Q: An arginine set between two prolines marks a loop on the target, the hypervirulence associated protein TUDOR domain-containing protein from Enterobacterales. How does the starting nanobody meet this site?

Target sequence: MTFKLGDEVSWISSASGITKKKIGNVVDVIAPGVSVHKSKFKDDLDASTIPRKEESYVVCVGPRPGSRAKPKYYWPRVSALSLHKDK

Starting nanobody: EVQLVESGGGLVQAGGSLGLSCSASGLTVDYYSTGWYRQAPGKQREFVARINVAGVINYADTVKGRFTISRDNAKNTVYLQMNSLKPEDTAVYYCSSRYIGDDDYWGQGTLVTVSS

A model of the two together, with the target as the first chain:
């Protein structure tokens, strides 16, 4: 499944035994074989240096309105991503 | 508290140009999909232009080639430059911003009147 810049996507992530659904926007497209450190968001990611064999995506989860938190950037496995549909 | 404040509306002759601004507070515009809608008297509100989180721009067909949306992240402001204005562009123009998963936020609107 492929995505494009600006797509709203969701995925399930786990950290410290806590599972969360995350929702964000695709903000960069990473070509097969290219390190995510080549992304313009490299300094915003806590990411592996190992390139992936398939096209992948940097996803931004912005802070909620009214929050002074910084946005968070992720490099999820493509197999975990789905297009997010609003109701 | 989130606020979107439009400015720049007014009266302009057909063929003229006008620039609108949407100043945001309580949110950072580059993390949201922000754009412009308009509502003419007696008509439904319609989409005009949007710039999304990734910077991808979309226009309504009725304004393509005449209107330009832009974003200044340092000023937390989204602009709509309107050229070659027609009487049919007369409307209240609303700034709208969308946080993913939530409802849209709306400004109060600014009136644009295009006279012949």
């Amino acid at each position: 499944m492929t995505f494009k810049l600006g797509d709203e996507v969701s995925w399930i992530s786990s950290a410290s035994g806590i599972t969360k659904k995350k929702i964000g926007n695709v903000v960069d497209v990473i070509a097969p074989g290219v390190s995510v450190h080549k992304s313009k968001f490299k300094d915003d990611l806590d990411a592996s240096t190992i390139p992936r064999k398939e096209e992948s995506y940097v996803v931004c989860v912005g802070p909620r309105p009214g929050s002074r938190a910084k946005p968070k950037y992720y490099w999820p496995r493509v197999s975990a991503l789905s297009l997010h549909k609003d109701k | 508290e989130v606020q979107l404040v439009e400015s720049g509306g007014g009266l302009v002759q057909a063929g003229g140009s006008l620039g609108l601004s949407c100043s945001a507070s309580g949110l950072t515009v580059d993390y949201y999909s922000t754009g412009w809608y308009r509502q003419a008297p007696g008509k439904q509100r319609e989409f005009v232009a949007r710039i999304n989180v990734a910077g991808v721009i979309n226009y309504a067909d009725t304004v393509k080639g005449r209107f330009t949306i832009s974003r200044d992240n340092a000023k937390n402001t989204v602009y709509l430059q309107m050229n070659s204005l027609k009487p049919e562009d007369t409307a209240v123009y609303y700034c709208s911003s969308r946080y993913i998963g939530d409802d849209d936020y709306w400004g109060q609107g600014t009136l644009v009147t295009v006279s012949s």

A: All structures and binding effects here are predictions and may be mistaken. Numbering runs sequentially along each chain, without an antibody scheme.

The binder's V2, Y31, Y32, Y99 and Y105 gather around the target loop carrying P63, R64 and P65. In CDR2, V53 rests on target N25 and A54 on L5. In CDR3, R98 forms salt bridges with target E8 and D86, and D102 with R64. Each trial is compared with the template, the best design so far.

Q: What does Y to F at position 99 do?

A: Predicted affinity decreases. The binder's Y99 lies along target G62 through P65 and hydrogen-bonds to the G62 backbone. Phenylalanine keeps the ring but gives no reliable pose, suggesting that the hydroxyl helps seat it.

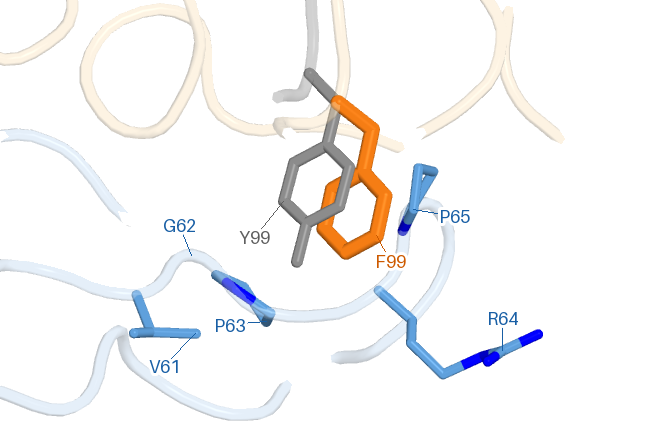
Y to F at position 99 beside target G62 through P65, with the old side chain gray, the new one orange and target residues blue. The close-ups each come from a single predicted structure, whose polar contacts are dashed; some don't hold up in repeat predictions, and the text doesn't count them.

Q: How about V to I at position 53, R to H at 98 and D to W at 102?

A: The variant ranks worse, and its placement is uncertain. Isoleucine adds bulk by target N25, while histidine and tryptophan give up the charges that pair with E8, D86 and R64. Any of these could be responsible.

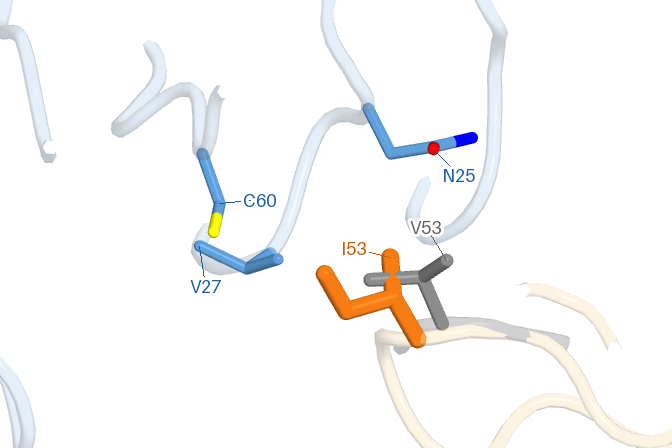
V to I at position 53, with target N25, V27 and C60.

Q: And Y to W at position 31, Y to E at 99 and I to L at 100?

A: By the model, this design is less likely to bind. In the template, Y31 contacts target P63 and P71, and I100 contacts E8, I23 and G24. No dependable pose emerges. Replacing the ring at 99 with a charge may hurt, but the edits cannot be separated.

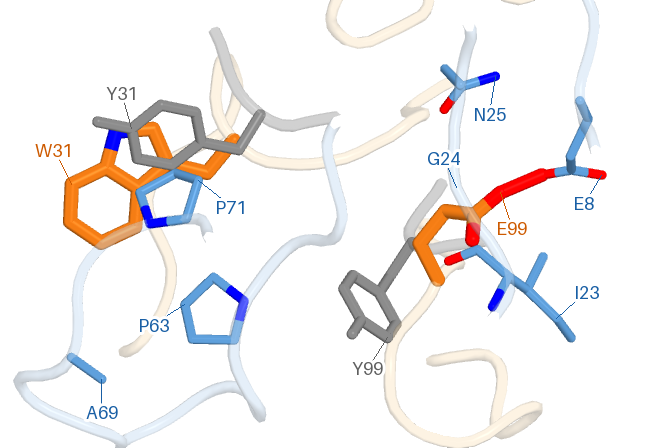
Y to E at position 99 and Y to W at 31, with target residues including E8, P63 and P71.

Q: What follows from D to E at position 102?

A: Predicted affinity increases greatly, and this becomes the template. Glutamate keeps the negative charge on a longer side chain, yet only grazes target R64, where aspartate makes a salt bridge. Binder I100 gains contact with target H84, while Y99 loses its hydrogen bond to G62. These contacts do not explain so large a gain.

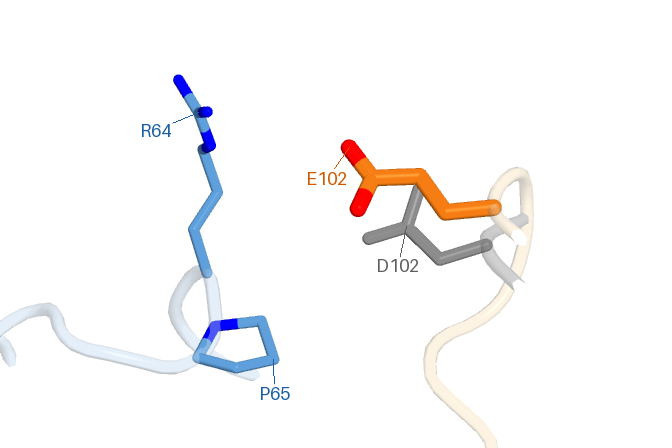
D to E at position 102, with target R64 and P65.

Q: What about A to I at position 54?

A: It ranks far lower. The alanine in CDR2 nestles against target L5 and V27, and isoleucine yields no credible pose. A branched side chain may be too large for that spot.

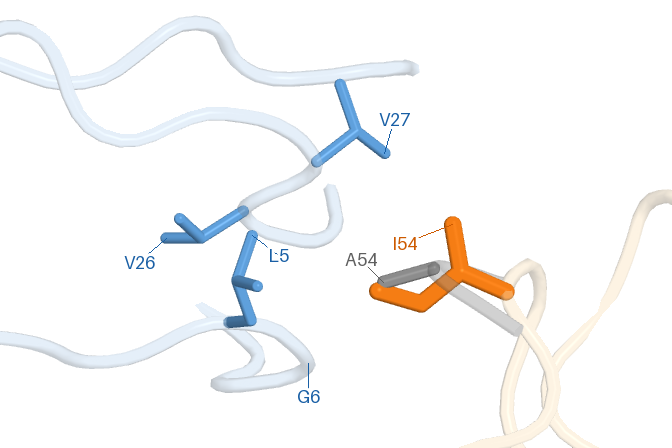
A to I at position 54, with target L5, G6 and V27.

Q: How does N to Q at position 52 fare?

A: The edit is expected to reduce affinity. Binder N52 brushes target L5 and G6, whereas the longer glutamine brushes only G6. So small a contact change leaves the cause unclear.

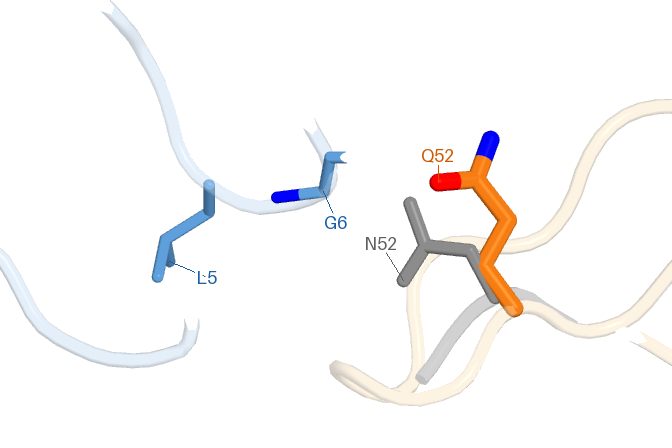
N to Q at position 52, with target L5 and G6.

Q: What of S to R at position 33, T to M at 34 and I to V at 100?

A: Together they rank better and are carried forward. Positions 33 and 34 in CDR1 have no lasting target contact before or after. The smaller valine keeps target E8 and I23 but lets go of G24 and H84, while binder Y99 regains its hydrogen bond and packing with G62. CDR3 may settle better, though this trial cannot credit any single edit.

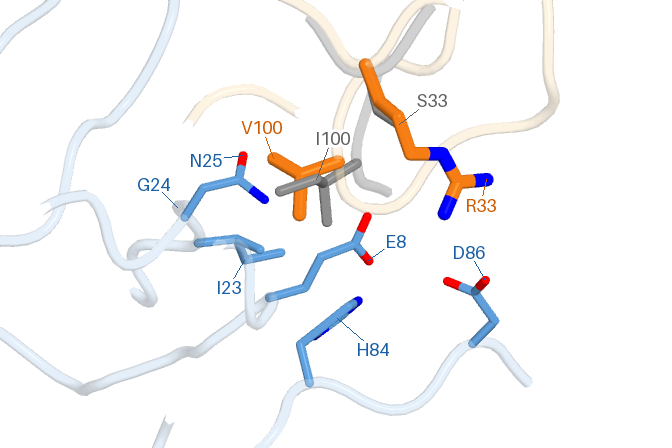
I to V at position 100 and S to R at 33, with target residues including E8, I23, G24 and H84.

Q: Next, Y to H at position 32, Y to L at 99 and Y to S at 105?

A: Predicted affinity decreases sharply, with no trustworthy pose. All these tyrosines touch target P65, and Y32 and Y99 also hydrogen-bond to the loop's backbone. Aromatic rings stack well against proline, so their combined loss plausibly removes the loop's cradle.

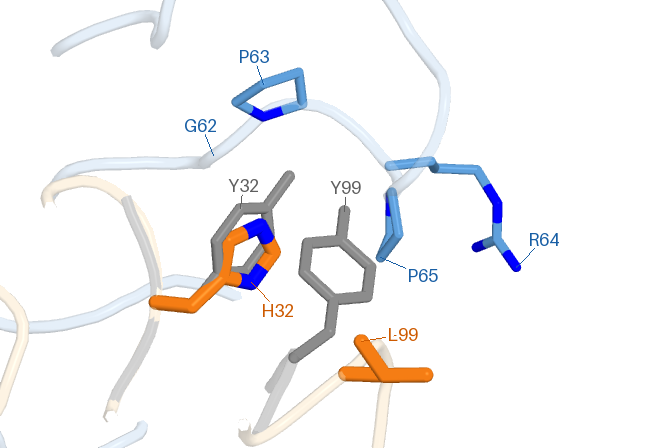
Y to L at position 99 and Y to H at 32, laid onto the template's pose beside target G62 through P65.

Q: What happens with G to N at position 26, V to L at 53 and Y to W at 99?

A: This combination ranks much worse and cannot be placed with confidence. Binder G26 makes a backbone hydrogen bond with target G66, V53 rests on N25, and Y99 lines the loop. Each replacement is larger, so crowding is possible at any of them.

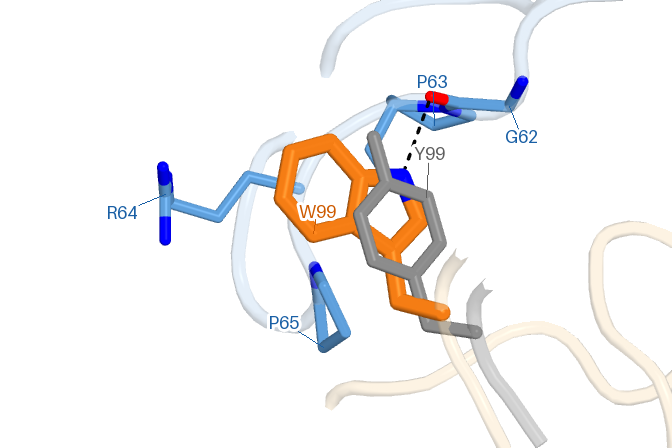
Y to W at position 99, with target G62 through P65.

Q: And A to L at position 54?

A: A large reduction in affinity is expected. Leucine branches farther from the backbone than isoleucine, but it too leaves the pose unresolved. The space by target L5 and V27 seems tight for either shape.

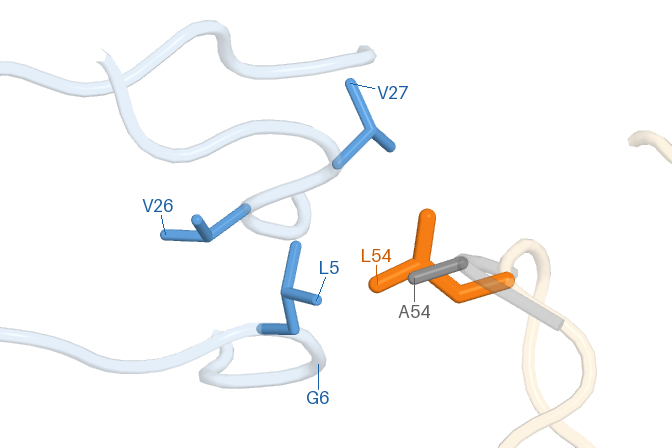
A to L at position 54, with target L5, G6 and V27.

Q: What about A to S at position 54?

A: The design is far less likely to bind, by the model. Serine is close to alanine in size, yet also gives no reliable pose, so bulk is probably only part of the story. The greasy target L5 and V27 appear to suit a side chain both small and nonpolar.

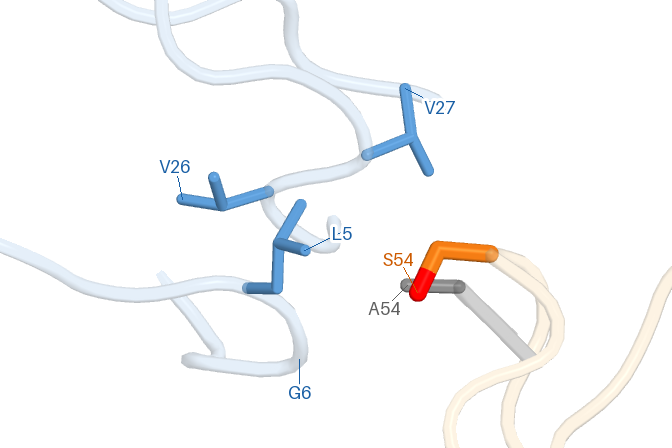
A to S at position 54, with target L5, G6 and V27.

Q: How does R to L at position 98 do?

A: It ranks far worse, with no convincing pose. Leucine cannot replace the arginine's salt bridges to target E8 and D86, which suggests that this acidic pair helps anchor CDR3.

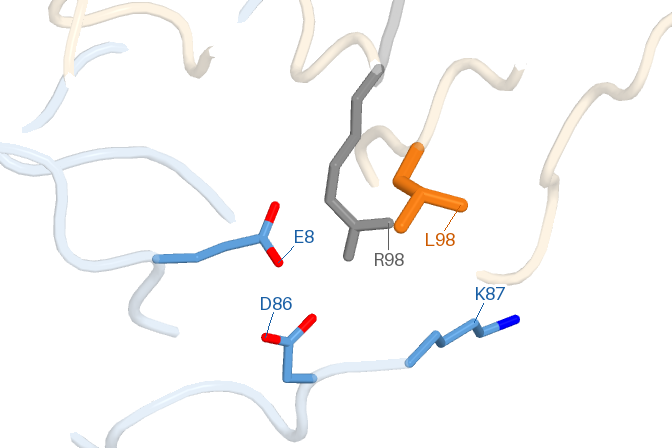
R to L at position 98, with target E8, D86 and K87.

Q: And R to I at position 98?

A: Predicted affinity again decreases steeply, and the placement is uncertain. Another hydrophobic shape fares similarly, pointing to the lost charge and reach toward target E8 and D86.

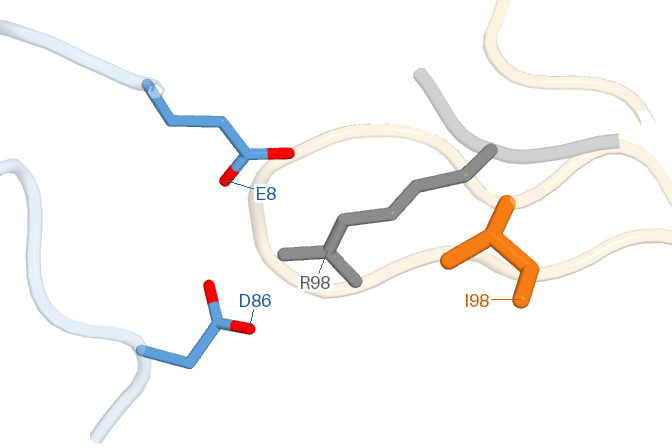
R to I at position 98, laid onto the template's pose beside target E8 and D86.

Q: What does V to I at position 29 bring?

A: The edit is expected to enhance affinity, and it joins the template. Neither residue holds a steady contact with the target. However, nearby binder Y31 gains packing on target C60 and G62, while Y99 loses P65. The extra carbon may act indirectly by adjusting the shape of CDR1.

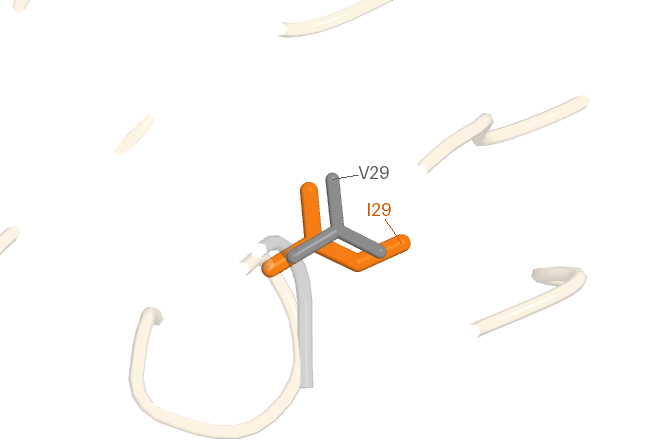
V to I at position 29, with no target residue close enough to be drawn.

Q: What about N to Y at position 52?

A: That ranks much lower. Tyrosine presses on target G6, which asparagine only skims, but binder G101 loses the backbone hydrogen bond it makes to E8 in the template. As with glutamine, a longer side chain may disturb the fit, even though this one adds contact.

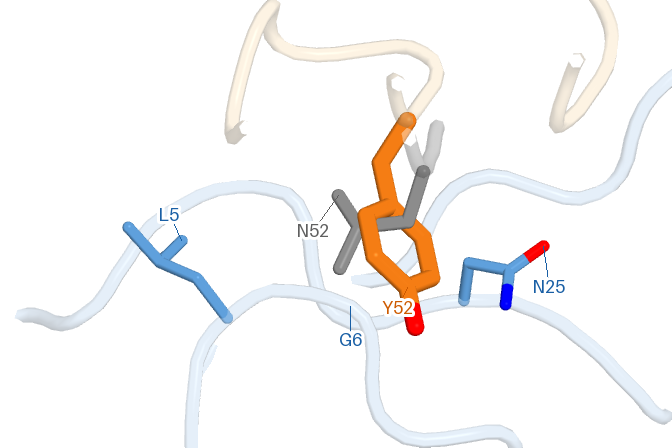
N to Y at position 52, with target L5, G6 and N25.

Q: How does V to I at position 100 turn out?

A: Restoring isoleucine ranks worse. In the current template, valine touches target E8, I23, G24 and N25. Isoleucine loses N25, and binder G101 loses its hydrogen bond to E8. This isolates a preference for valine, perhaps because it lets CDR3 sit closer to the target's strands.

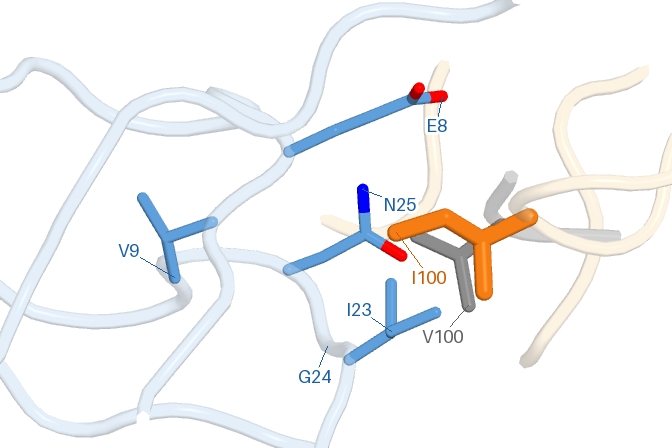
V to I at position 100, with target E8, I23, G24 and N25.

Q: And R to W at position 98, Y to W at 99 and G to I at 101?

A: Predicted affinity decreases greatly, and no firm pose remains. The edits remove the charge facing target E8 and D86, enlarge the ring beside G62, and add bulk where the backbone bonds to E8. Losing R98 could suffice, given the earlier trials.

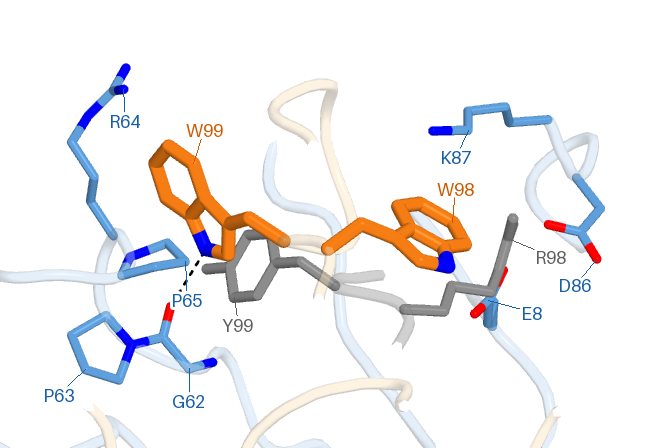
Y to W at position 99 and R to W at 98, with target E8, D86 and G62 through P65.

Q: Which design ranks highest overall?

A: The template carrying V to I at position 29, S to R at 33, T to M at 34, I to V at 100 and D to E at 102. It ranks far better than the start and has a confidently modelled interface, in which E102 does form a salt bridge with target R64.

Final nanobody: EVQLVESGGGLVQAGGSLGLSCSASGLTIDYYRMGWYRQAPGKQREFVARINVAGVINYADTVKGRFTISRDNAKNTVYLQMNSLKPEDTAVYYCSSRYVGEDDYWGQGTLVTVSS

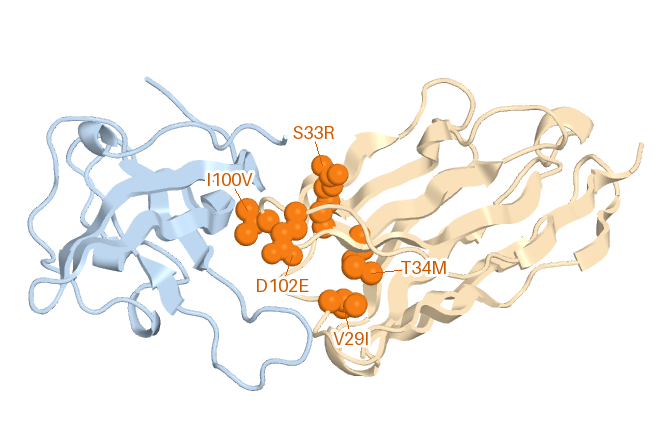
The whole final complex, with the target pale blue, the binder pale orange and side chains that differ from the start as orange spheres.

Q: What does this target want from a binder?

A: The predictions favor arginine at binder position 98 against target E8 and D86, and tyrosine at 99 along the G62 to R64 stretch. They favor valine over isoleucine at 100, glutamate over aspartate at 102, alanine at 54 against target L5, and isoleucine at 29 away from the contact surface. Tyrosines at 31, 32 and 105 surround the target's prolines, and glycines at 26 and 101 supply backbone hydrogen bonds, though none of these is tested alone.

The predictions disfavor hydrophobic replacements at 98, dropping the hydroxyl at 99, longer side chains at 52, and either bulk or polarity at 54.